# Mutating an antibody Fv against a Legionella Vir protein

The target is Vir protein from Legionella, possibly a single domain of it: MYQETMSSSSSDIRKAERRIDLLFSKFAAFYGHVWRSQFKDEVFLKFAKKEWQEALSEFADSVLTKAILNCRDFYELPPTLPQLMQCCRQIKKQTTFHVVKEGYVPANKELVESCLQRCKEFLGR

The starting antibody Fv, numbered sequentially along its heavy (H:) and light (L:) chains: VH: EVQLVESGGGLVQPGGSLRLSCAASGFTISDYLIHWVRQAPGKGLEWVAVINVKRGSTAYADSVKGRFTISADTSKNTAYLQMNSLRAEDTAVYYCARAMKTPYNVLAYWGQGTLVTVSS VL: DIQMTQSPSSLSASVGDRVTITCRASQDIGNRLAWYQQKPGKAPKLLIYSASTLASGVPSRFSGSGSGTDFTLTISSLQPEDFATYYCQQTYQLPLTFGQGTKVEIK

Modelled complex:
């Protein structure tokens, strides 16, 4: 009851808050004044962090970390939230594609279809 | 003077491999983003890959992910495109290009290109 | 991915004509647009970046305008050396994407 709410829900919220705090700190380090000038108002900064946390909540930590580094390495200006989300989607697609390729046994459907095609060719006698 | 010279193109069978080179002169490649862009015969331009040479990070077009690898050797001032599992649709002239420092992703200098033909 | 659509795909014009080529992005890209010129058998050459900034060595008859989603390349008085194919490219995000090209031919 109380323990489940405190242990699981609280831990997840604090983790999500910490990764957004880290993101904002990294972008301040990467982009300097261009980033920090967008968030001079402390009330707006808290609001922005909440909005970014919600928008980015669907992405795994590994995806977000790679996206942040890609922004550092390929974008001269800090991303907008939609741009960062797109970067995350591209990395998630690459990661999902890679996992499917490495761990996927395409043989279930494709192998069955291939076997059926060979059987049809053989039986077409 | 800034120059980029591609080499390593040729005729290869499907499933084969080639490594393209992009030899740079007049600038230090670790200071810039280096891109590969290709153009199929009679077609438009398609972005292929980028490397941040200083940091070693890379990104690829979906059409080449898992098959192509962009890299660089700063001691030779040269970028590379390793192309594996080549397909007929990879047939194109391959250009390397140096981006501007600012703004990013503007391709200010291009090599003359090297032709890759993938055919049985 | 951001799709770039050029219009027209080709045009015929005479020396001295004013030529206008348009490029539309599938989303707002601010001013993050470049234009390239390509002649047969040659690499593309940068003409304009940041939508309207002329690259070094490019004649002043070339100009660019627009922001957001709609962009225009204008050649104020077409010269014989301007018969080429023109590409727009968004520089806003990866993957980089190009328009399909506009071929400018002699009439």
């Amino acid at each position: 009851m109380y323990q489940e709410t405190m242990s699981s829900s609280s831990s997840d919220i604090r983790k999500a808050e910490r990764r957004i705090d880290l993101l904002f700190s990294k972008f301040a380090a990467f982009y300097g004044h261009v980033w920090r000038s967008q968030f001079k108002d402390e009330v707006f900064l808290k609001f922005a962090k909440k909005e970014w946390q919600e928008a980015l909540s669907e992405f795994a930590d590994s995806v977000l970390t790679k996206a942040i580094l890609n922004c550092r390495d390929f974008y001269e200006l800090p991303p907008t939230l939609p741009q960062l989300m797109q970067c995350c989607r591209q990395i998630k697609k690459q990661t999902t594609f890679h996992v499917v390729k490495e761990g996927y046994v395409p043989a279930n459907k494709e192998l069955v279809e291939s076997c059926l095609q060979r059987c049809k060719e053989f039986l077409g006698r | 003077e800034v120059q980029l010279v591609e080499s390593g193109g040729g005729l290869v069978q499907p499933g084969g491999s080639l490594r393209l080179s992009c030899a740079a002169s007049g600038f230090t490649i670790s200071d810039y983003l280096i891109h590969w862009v290709r153009q199929a015969p009679g077609k438009g331009l398609e972005w292929v890959a980028v490397i941040n040479v200083k940091r070693g990070s890379t990104a690829y077009a979906d059409s080449v992910k898992g098959r192509f690898t962009i890299s660089a050797d700063t001691s030779k001032n040269t970028a590379y495109l390793q192309m594996n599992s080549l397909r007929a649709e990879d047939t194109a002239v391959y250009y390397c290009a140096r981006a501007m420092k600012t703004p990013y992703n503007v391709l200010a200098y291009w090599g003359q290109g090297t032709l890759v033909t993938v055919s049985s | 991915d951001i799709q770039m659509t050029q219009s027209p795909s080709s045009l015929s014009a005479s020396v001295g004509d004013r030529v206008t080529i348009t490029c539309r992005a599938s989303q707002d890209i601010g001013n993050r647009l470049a234009w390239y010129q390509q002649k047969p058998g040659k690499a593309p050459k940068l003409l304009i970046y940041s939508a309207s900034t002329l690259a070094s060595g490019v004649p002043s008859r070339f100009s660019g305008s627009g922001s957001g989603t709609d962009f225009t390349l204008t050649i104020s008085s077409l010269q014989p050396e301007d018969f080429a194919t023109y590409y727009c490219q968004q520089t806003y995000q990866l993957p980089l994407t190009f328009g399909q090209g506009t071929k400018v031919e002699i009439k």

All structures and binding effects here are predictions from modelled interfaces, not measurements.

Candidate 1. Q: With the starting design as the template, what does H:V50Q do?

A: Predicted binding is much weaker. H:Val50, in CDR-H2, rests against Phe74 of the target (target residues carry no prefix). With glutamine there, no reliable binding pose emerges. A longer, polar side chain is probably a poor substitute for a compact hydrophobic one beside an aromatic ring.

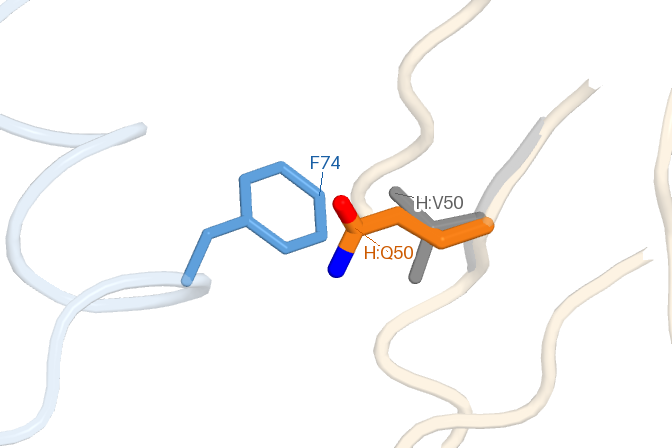
H:V50Q beside target Phe74, overlaid on the template's pose, with the old side chain gray, the new one orange and the target's residues blue. Throughout, dashed lines are the polar contacts of just the one model drawn; the text follows the consensus of the predictions, so the two can differ.

Candidate 2. Q: How does H:L33W, in CDR-H1, fare?

A: It is predicted to be severely damaging. H:Leu33 also lies against Phe74, and the tryptophan variant cannot be placed on the target with confidence. Aromatic rings often pair well, but they need space, and the rigid indole may simply not fit here.

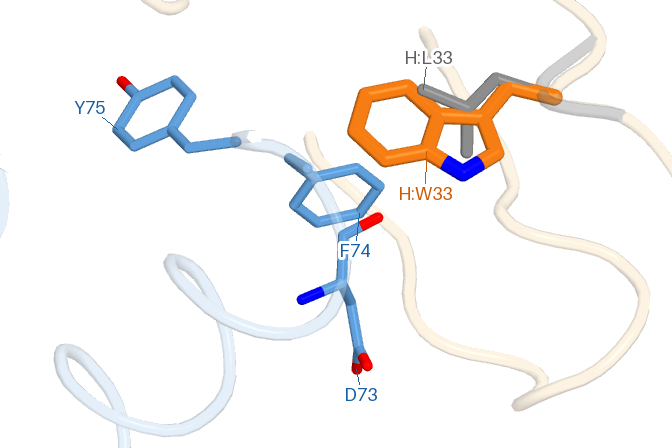
H:L33W overlaid on the template's pose, with target Asp73, Phe74 and Tyr75.

Candidate 3. Q: What follows from L:Y92H, in CDR-L3?

A: This mutation is predicted to be tolerated, without a gain, so the template stays. L:Tyr92 leans on Gln83, in a target helix, and hydrogen-bonds to it through both side chain and backbone. Histidine keeps the packing and a side-chain hydrogen bond but loses the backbone one. As the pose shifts, H:Lys65 gains a hydrogen bond to Gln90 and H:Thr102 loses one to Glu76. Either polar ring seems able to serve Gln83.

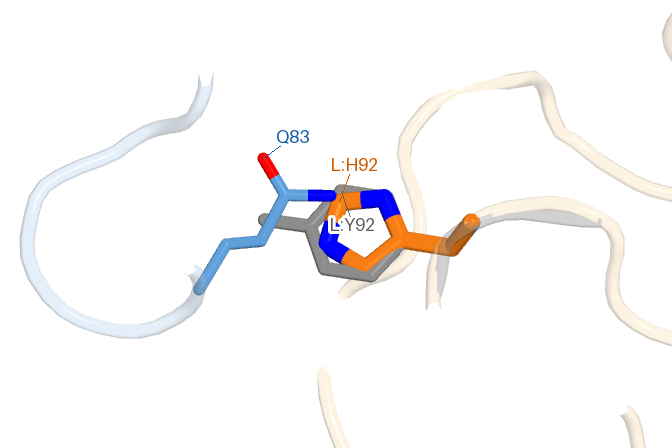
L:Y92H beside target Gln83, with the old binder overlaid on the new pose.

Candidate 4. Q: What happens with H:S57Y, in CDR-H2?

A: The candidate is predicted to bind far worse. H:Ser57 hydrogen-bonds to Asp73 and sits close against both Asp73 and Phe74, whereas the tyrosine variant has no dependable pose. Tyrosine also has a hydroxyl, but at the end of a large ring, which likely crowds the site and cannot reproduce serine's short-range bond.

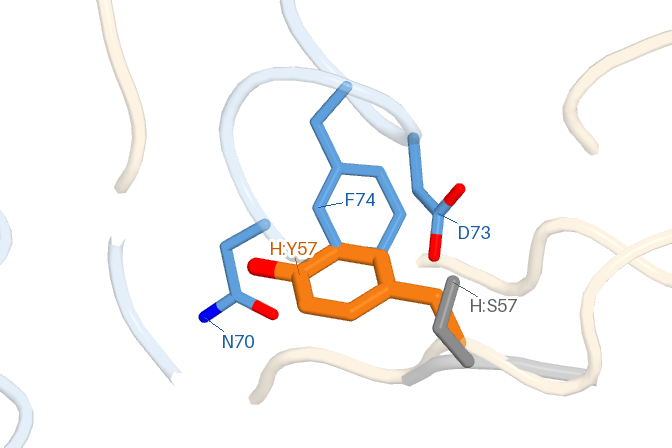
H:S57Y overlaid on the template's pose, with target Asn70, Asp73 and Phe74.

Candidate 5. Q: And the neighboring position, with H:T58I?

A: The change is computed to be unfavorable, though less so than H:S57Y. H:Thr58 only grazes Phe74, yet with isoleucine the pose becomes uncertain. So slight a contact does not explain the loss. The threonine hydroxyl may help hold CDR-H2 in shape.

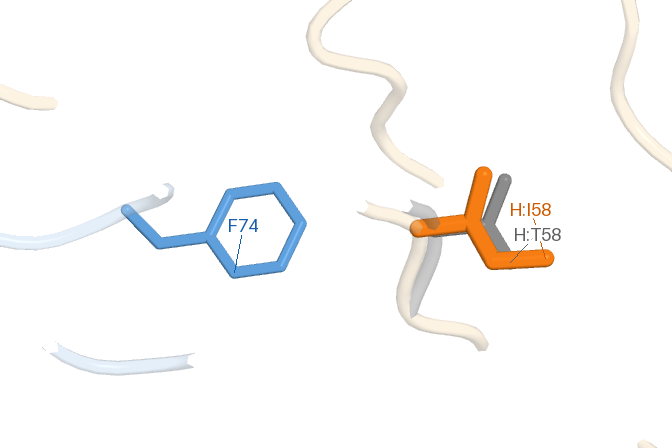
H:T58I overlaid on the template's pose, with target Phe74.

Candidate 6. Q: What is the effect of L:L94W, in CDR-L3?

A: It is predicted to weaken binding sharply. L:Leu94 sets its side chain against Phe74 while its backbone hydrogen-bonds to Tyr75. Tryptophan leaves no trustworthy arrangement of the complex. As at H:Leu33, the likely trouble is too much rigid bulk next to Phe74, which here could disturb the backbone bond as well.

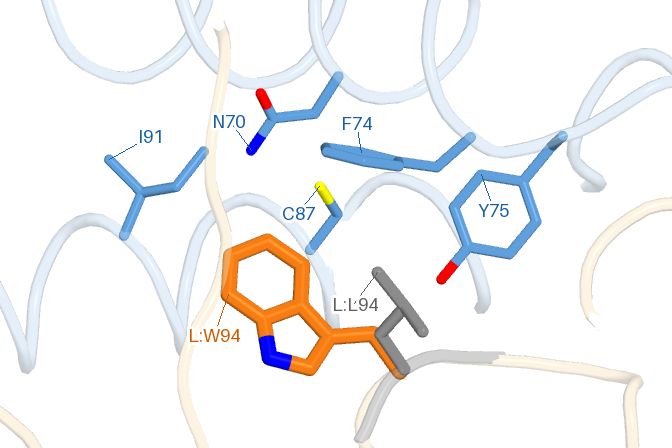
L:L94W with target Asn70, Phe74, Tyr75, Cys87 and Ile91.

Candidate 7. Q: How does L:Q93V, one residue earlier, compare with the template?

A: Predicted binding is about the same, and the mutation is not kept. L:Gln93 lies against Tyr75. In a shifted pose, valine gives up that contact and meets Gln86 and Cys87 on the target helix instead. L:Gln27 gains a hydrogen bond to Gln86, while H:Thr102 loses its bond to Glu76. The short hydrophobic side chain appears to trade one surface for another.

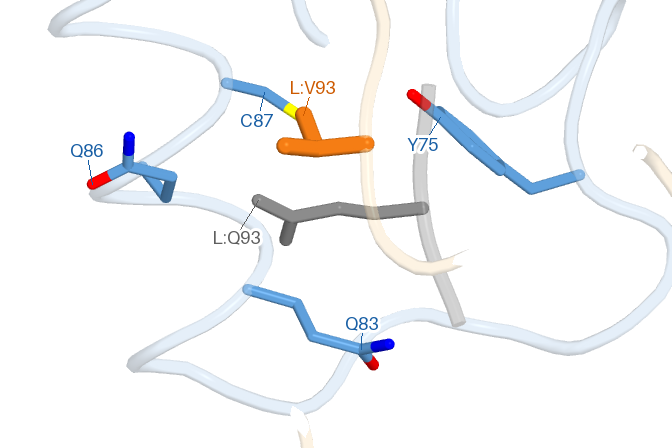
L:Q93V with target Tyr75, Gln83, Gln86 and Cys87.

Candidate 8. Q: Back in CDR-H1, what does H:L33K do?

A: It is predicted to be neutral, leaving the template unchanged. Lysine preserves leucine's contact with Phe74, and also touches Asp73 and hydrogen-bonds to its backbone. The pose moves, bringing H:Thr58, H:Tyr60 and H:Lys65 into new contacts with Asn70, Gln94 and Gln90, respectively. In exchange, H:Asn52 loses its hydrogen bond to the Asp73 backbone, H:Ser57 its packing with Asp73, and H:Asp62 its salt bridge to Lys93. A slim, flexible chain apparently fits where tryptophan does not.

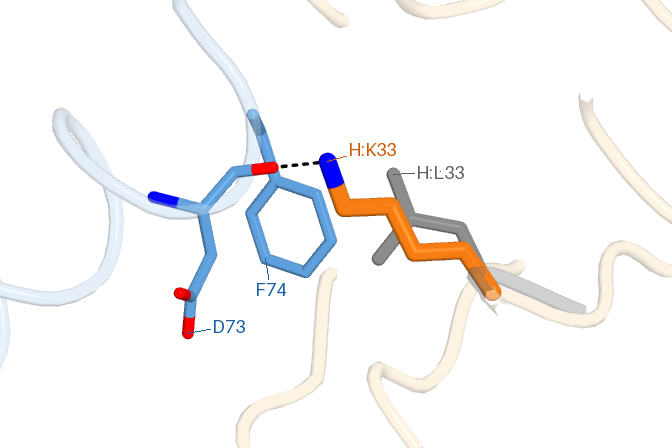
H:L33K with target Asp73 and Phe74, the old binder overlaid on the new pose.

Candidate 9. Q: What comes of L:P95L, in CDR-L3?

A: Predicted binding is stronger, and this candidate becomes the template. Proline and leucine both merely brush Gln90. The pose shifts and the hydrogen bond from H:Thr102 to Glu76 disappears, so the contacts do not account for the gain. Removing proline's backbone constraint may let the loop settle more comfortably.

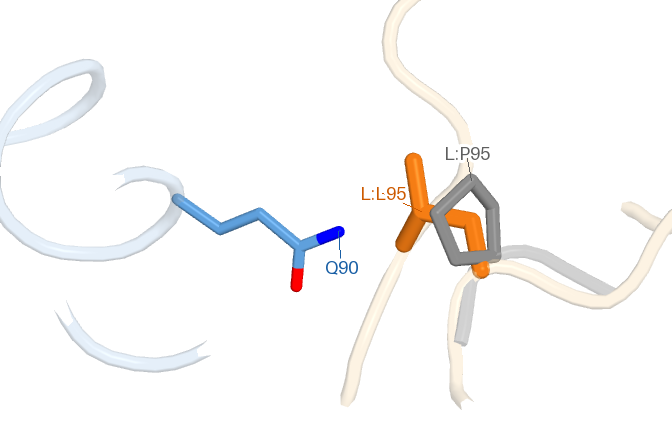
L:P95L beside target Gln90, with the old binder overlaid on the new pose.

Candidate 10. Q: On this template, how does H:Y104R, in CDR-H3, behave?

A: The computed effect on binding is negligible, and tyrosine stays. H:Tyr104 lies along Phe74, Tyr75 and Glu76, with a backbone hydrogen bond to Glu76. In a shifted pose, arginine keeps that bond and the contacts with Tyr75 and Glu76, but exchanges Phe74 for a hydrogen bond to the Asp73 backbone. Despite the acidic neighbors, no salt bridge appears. What the two residues share, a long side chain and the backbone bond, may be what counts.

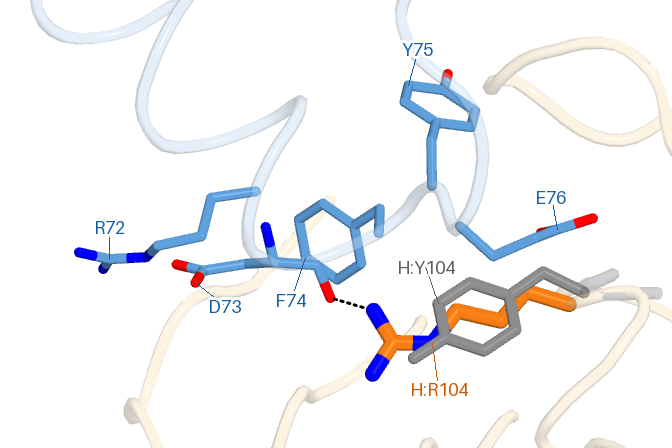
H:Y104R with target Arg72, Asp73, Phe74, Tyr75 and Glu76.

Candidate 11. Q: What does L:Q93M do?

A: It is predicted to be advantageous and is carried forward alongside L:P95L. Where glutamine lies against Tyr75 alone, methionine reaches Tyr75, Gln83, Gln86 and Cys87. The pose shifts, and L:Gln27 gains a hydrogen bond to Gln86. That bond also arises with valine, without a net benefit, so the likelier cause is methionine's long, flexible, nonpolar chain spanning the target's loop and helix. Valine was tried before L:P95L, however, so the comparison is imperfect.

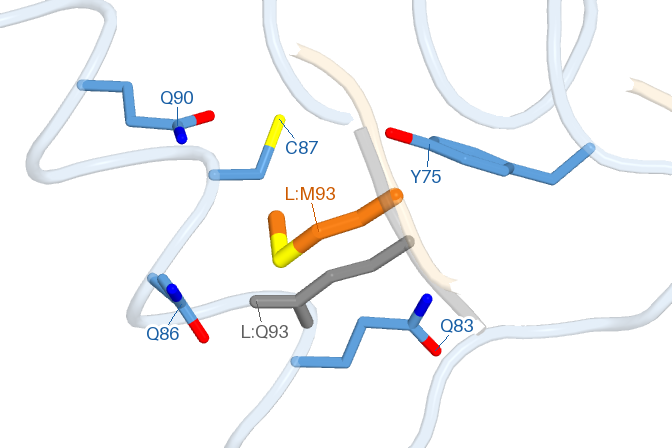
L:Q93M with target Tyr75, Gln83, Gln86, Cys87 and Gln90.

Candidate 12. Q: What is the result of H:P103A, in CDR-H3?

A: The candidate is predicted to bind better and becomes the template. Alanine, like proline, makes only glancing contact with Glu76. The pose moves and L:Arg32 loses a salt bridge to Glu76, so the contacts again offer no explanation. A freer backbone next to H:Tyr104 is one possibility.

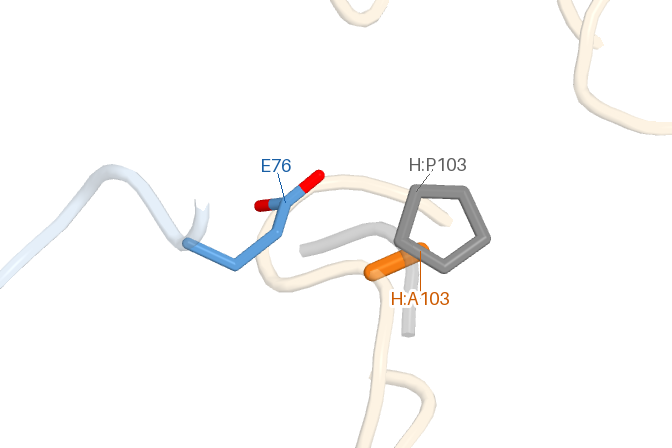
H:P103A beside target Glu76.

Candidate 13. Q: Further along CDR-H3, what about H:L107F?

A: Predicted binding is essentially unchanged, and leucine is retained. Neither side chain makes a lasting contact with the target, so the added ring presumably has nothing there to engage.

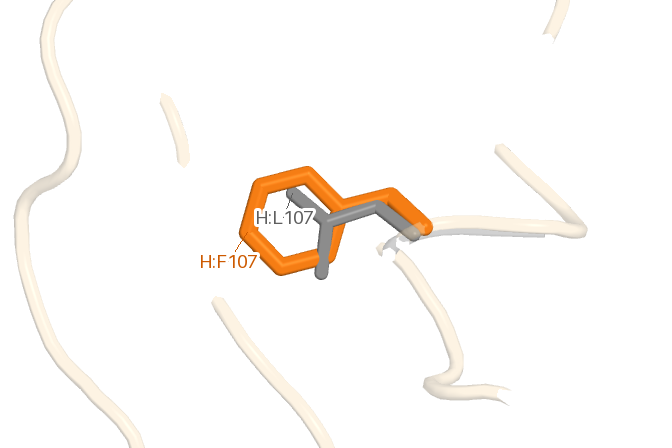
H:L107F with the old binder overlaid on the new pose and no target residue near enough to be drawn.

Candidate 14. Q: How does H:A59T, in CDR-H2, turn out?

A: It is predicted to be tolerated but no better, so alanine stays. H:Ala59 sits against Phe74, while threonine only skims it. A modest increase in size seems acceptable here, but the hydroxyl finds no partner on the target.

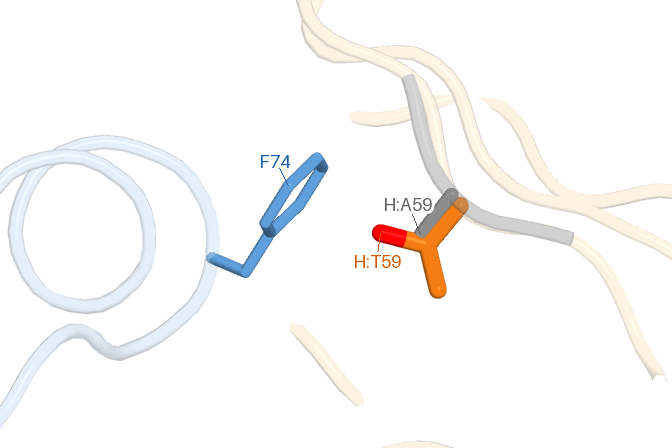
H:A59T beside target Phe74.

The best design overall is candidate 12, carrying L:P95L+L:Q93M+H:P103A. It has a confidently modelled interface and is predicted to bind far better than the start.

Its sequence is: VH: EVQLVESGGGLVQPGGSLRLSCAASGFTISDYLIHWVRQAPGKGLEWVAVINVKRGSTAYADSVKGRFTISADTSKNTAYLQMNSLRAEDTAVYYCARAMKTAYNVLAYWGQGTLVTVSS VL: DIQMTQSPSSLSASVGDRVTITCRASQDIGNRLAWYQQKPGKAPKLLIYSASTLASGVPSRFSGSGSGTDFTLTISSLQPEDFATYYCQQTYMLLLTFGQGTKVEIK

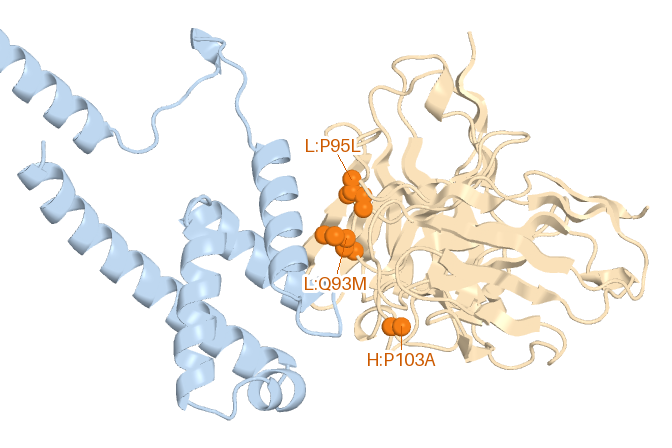
The whole final complex, with the target pale blue, the binder pale orange and the side chains that differ from the start as orange spheres.

What does this target want from a binder? The predictions favor a close fit around Phe74, supplied by the small to medium hydrophobic side chains of H:Leu33, H:Val50, H:Ala59 and L:Leu94, with lysine an acceptable alternative at H:33. Asp73 is met by the short polar residues H:Asn52 and H:Ser57, with H:Arg55 alongside. Main-chain hydrogen bonds hold the adjoining stretch: H:Asn105 binds the Phe74 backbone, and the backbones of L:Leu94 and H:Tyr104 bind Tyr75 and Glu76. Either tyrosine or arginine suits H:104.

Toward the helix bearing Gln83, Gln86 and Cys87, the predictions favor a polar ring at L:92 and the flexible, nonpolar reach of methionine at L:93, with L:Gln27 bonding to Gln86. They also favor leucine at L:95 and alanine at H:103 over proline, for reasons the contacts leave open. They disfavor large aromatics at H:33, H:57 and L:94, glutamine at H:50 and isoleucine at H:58, all positions that border Phe74.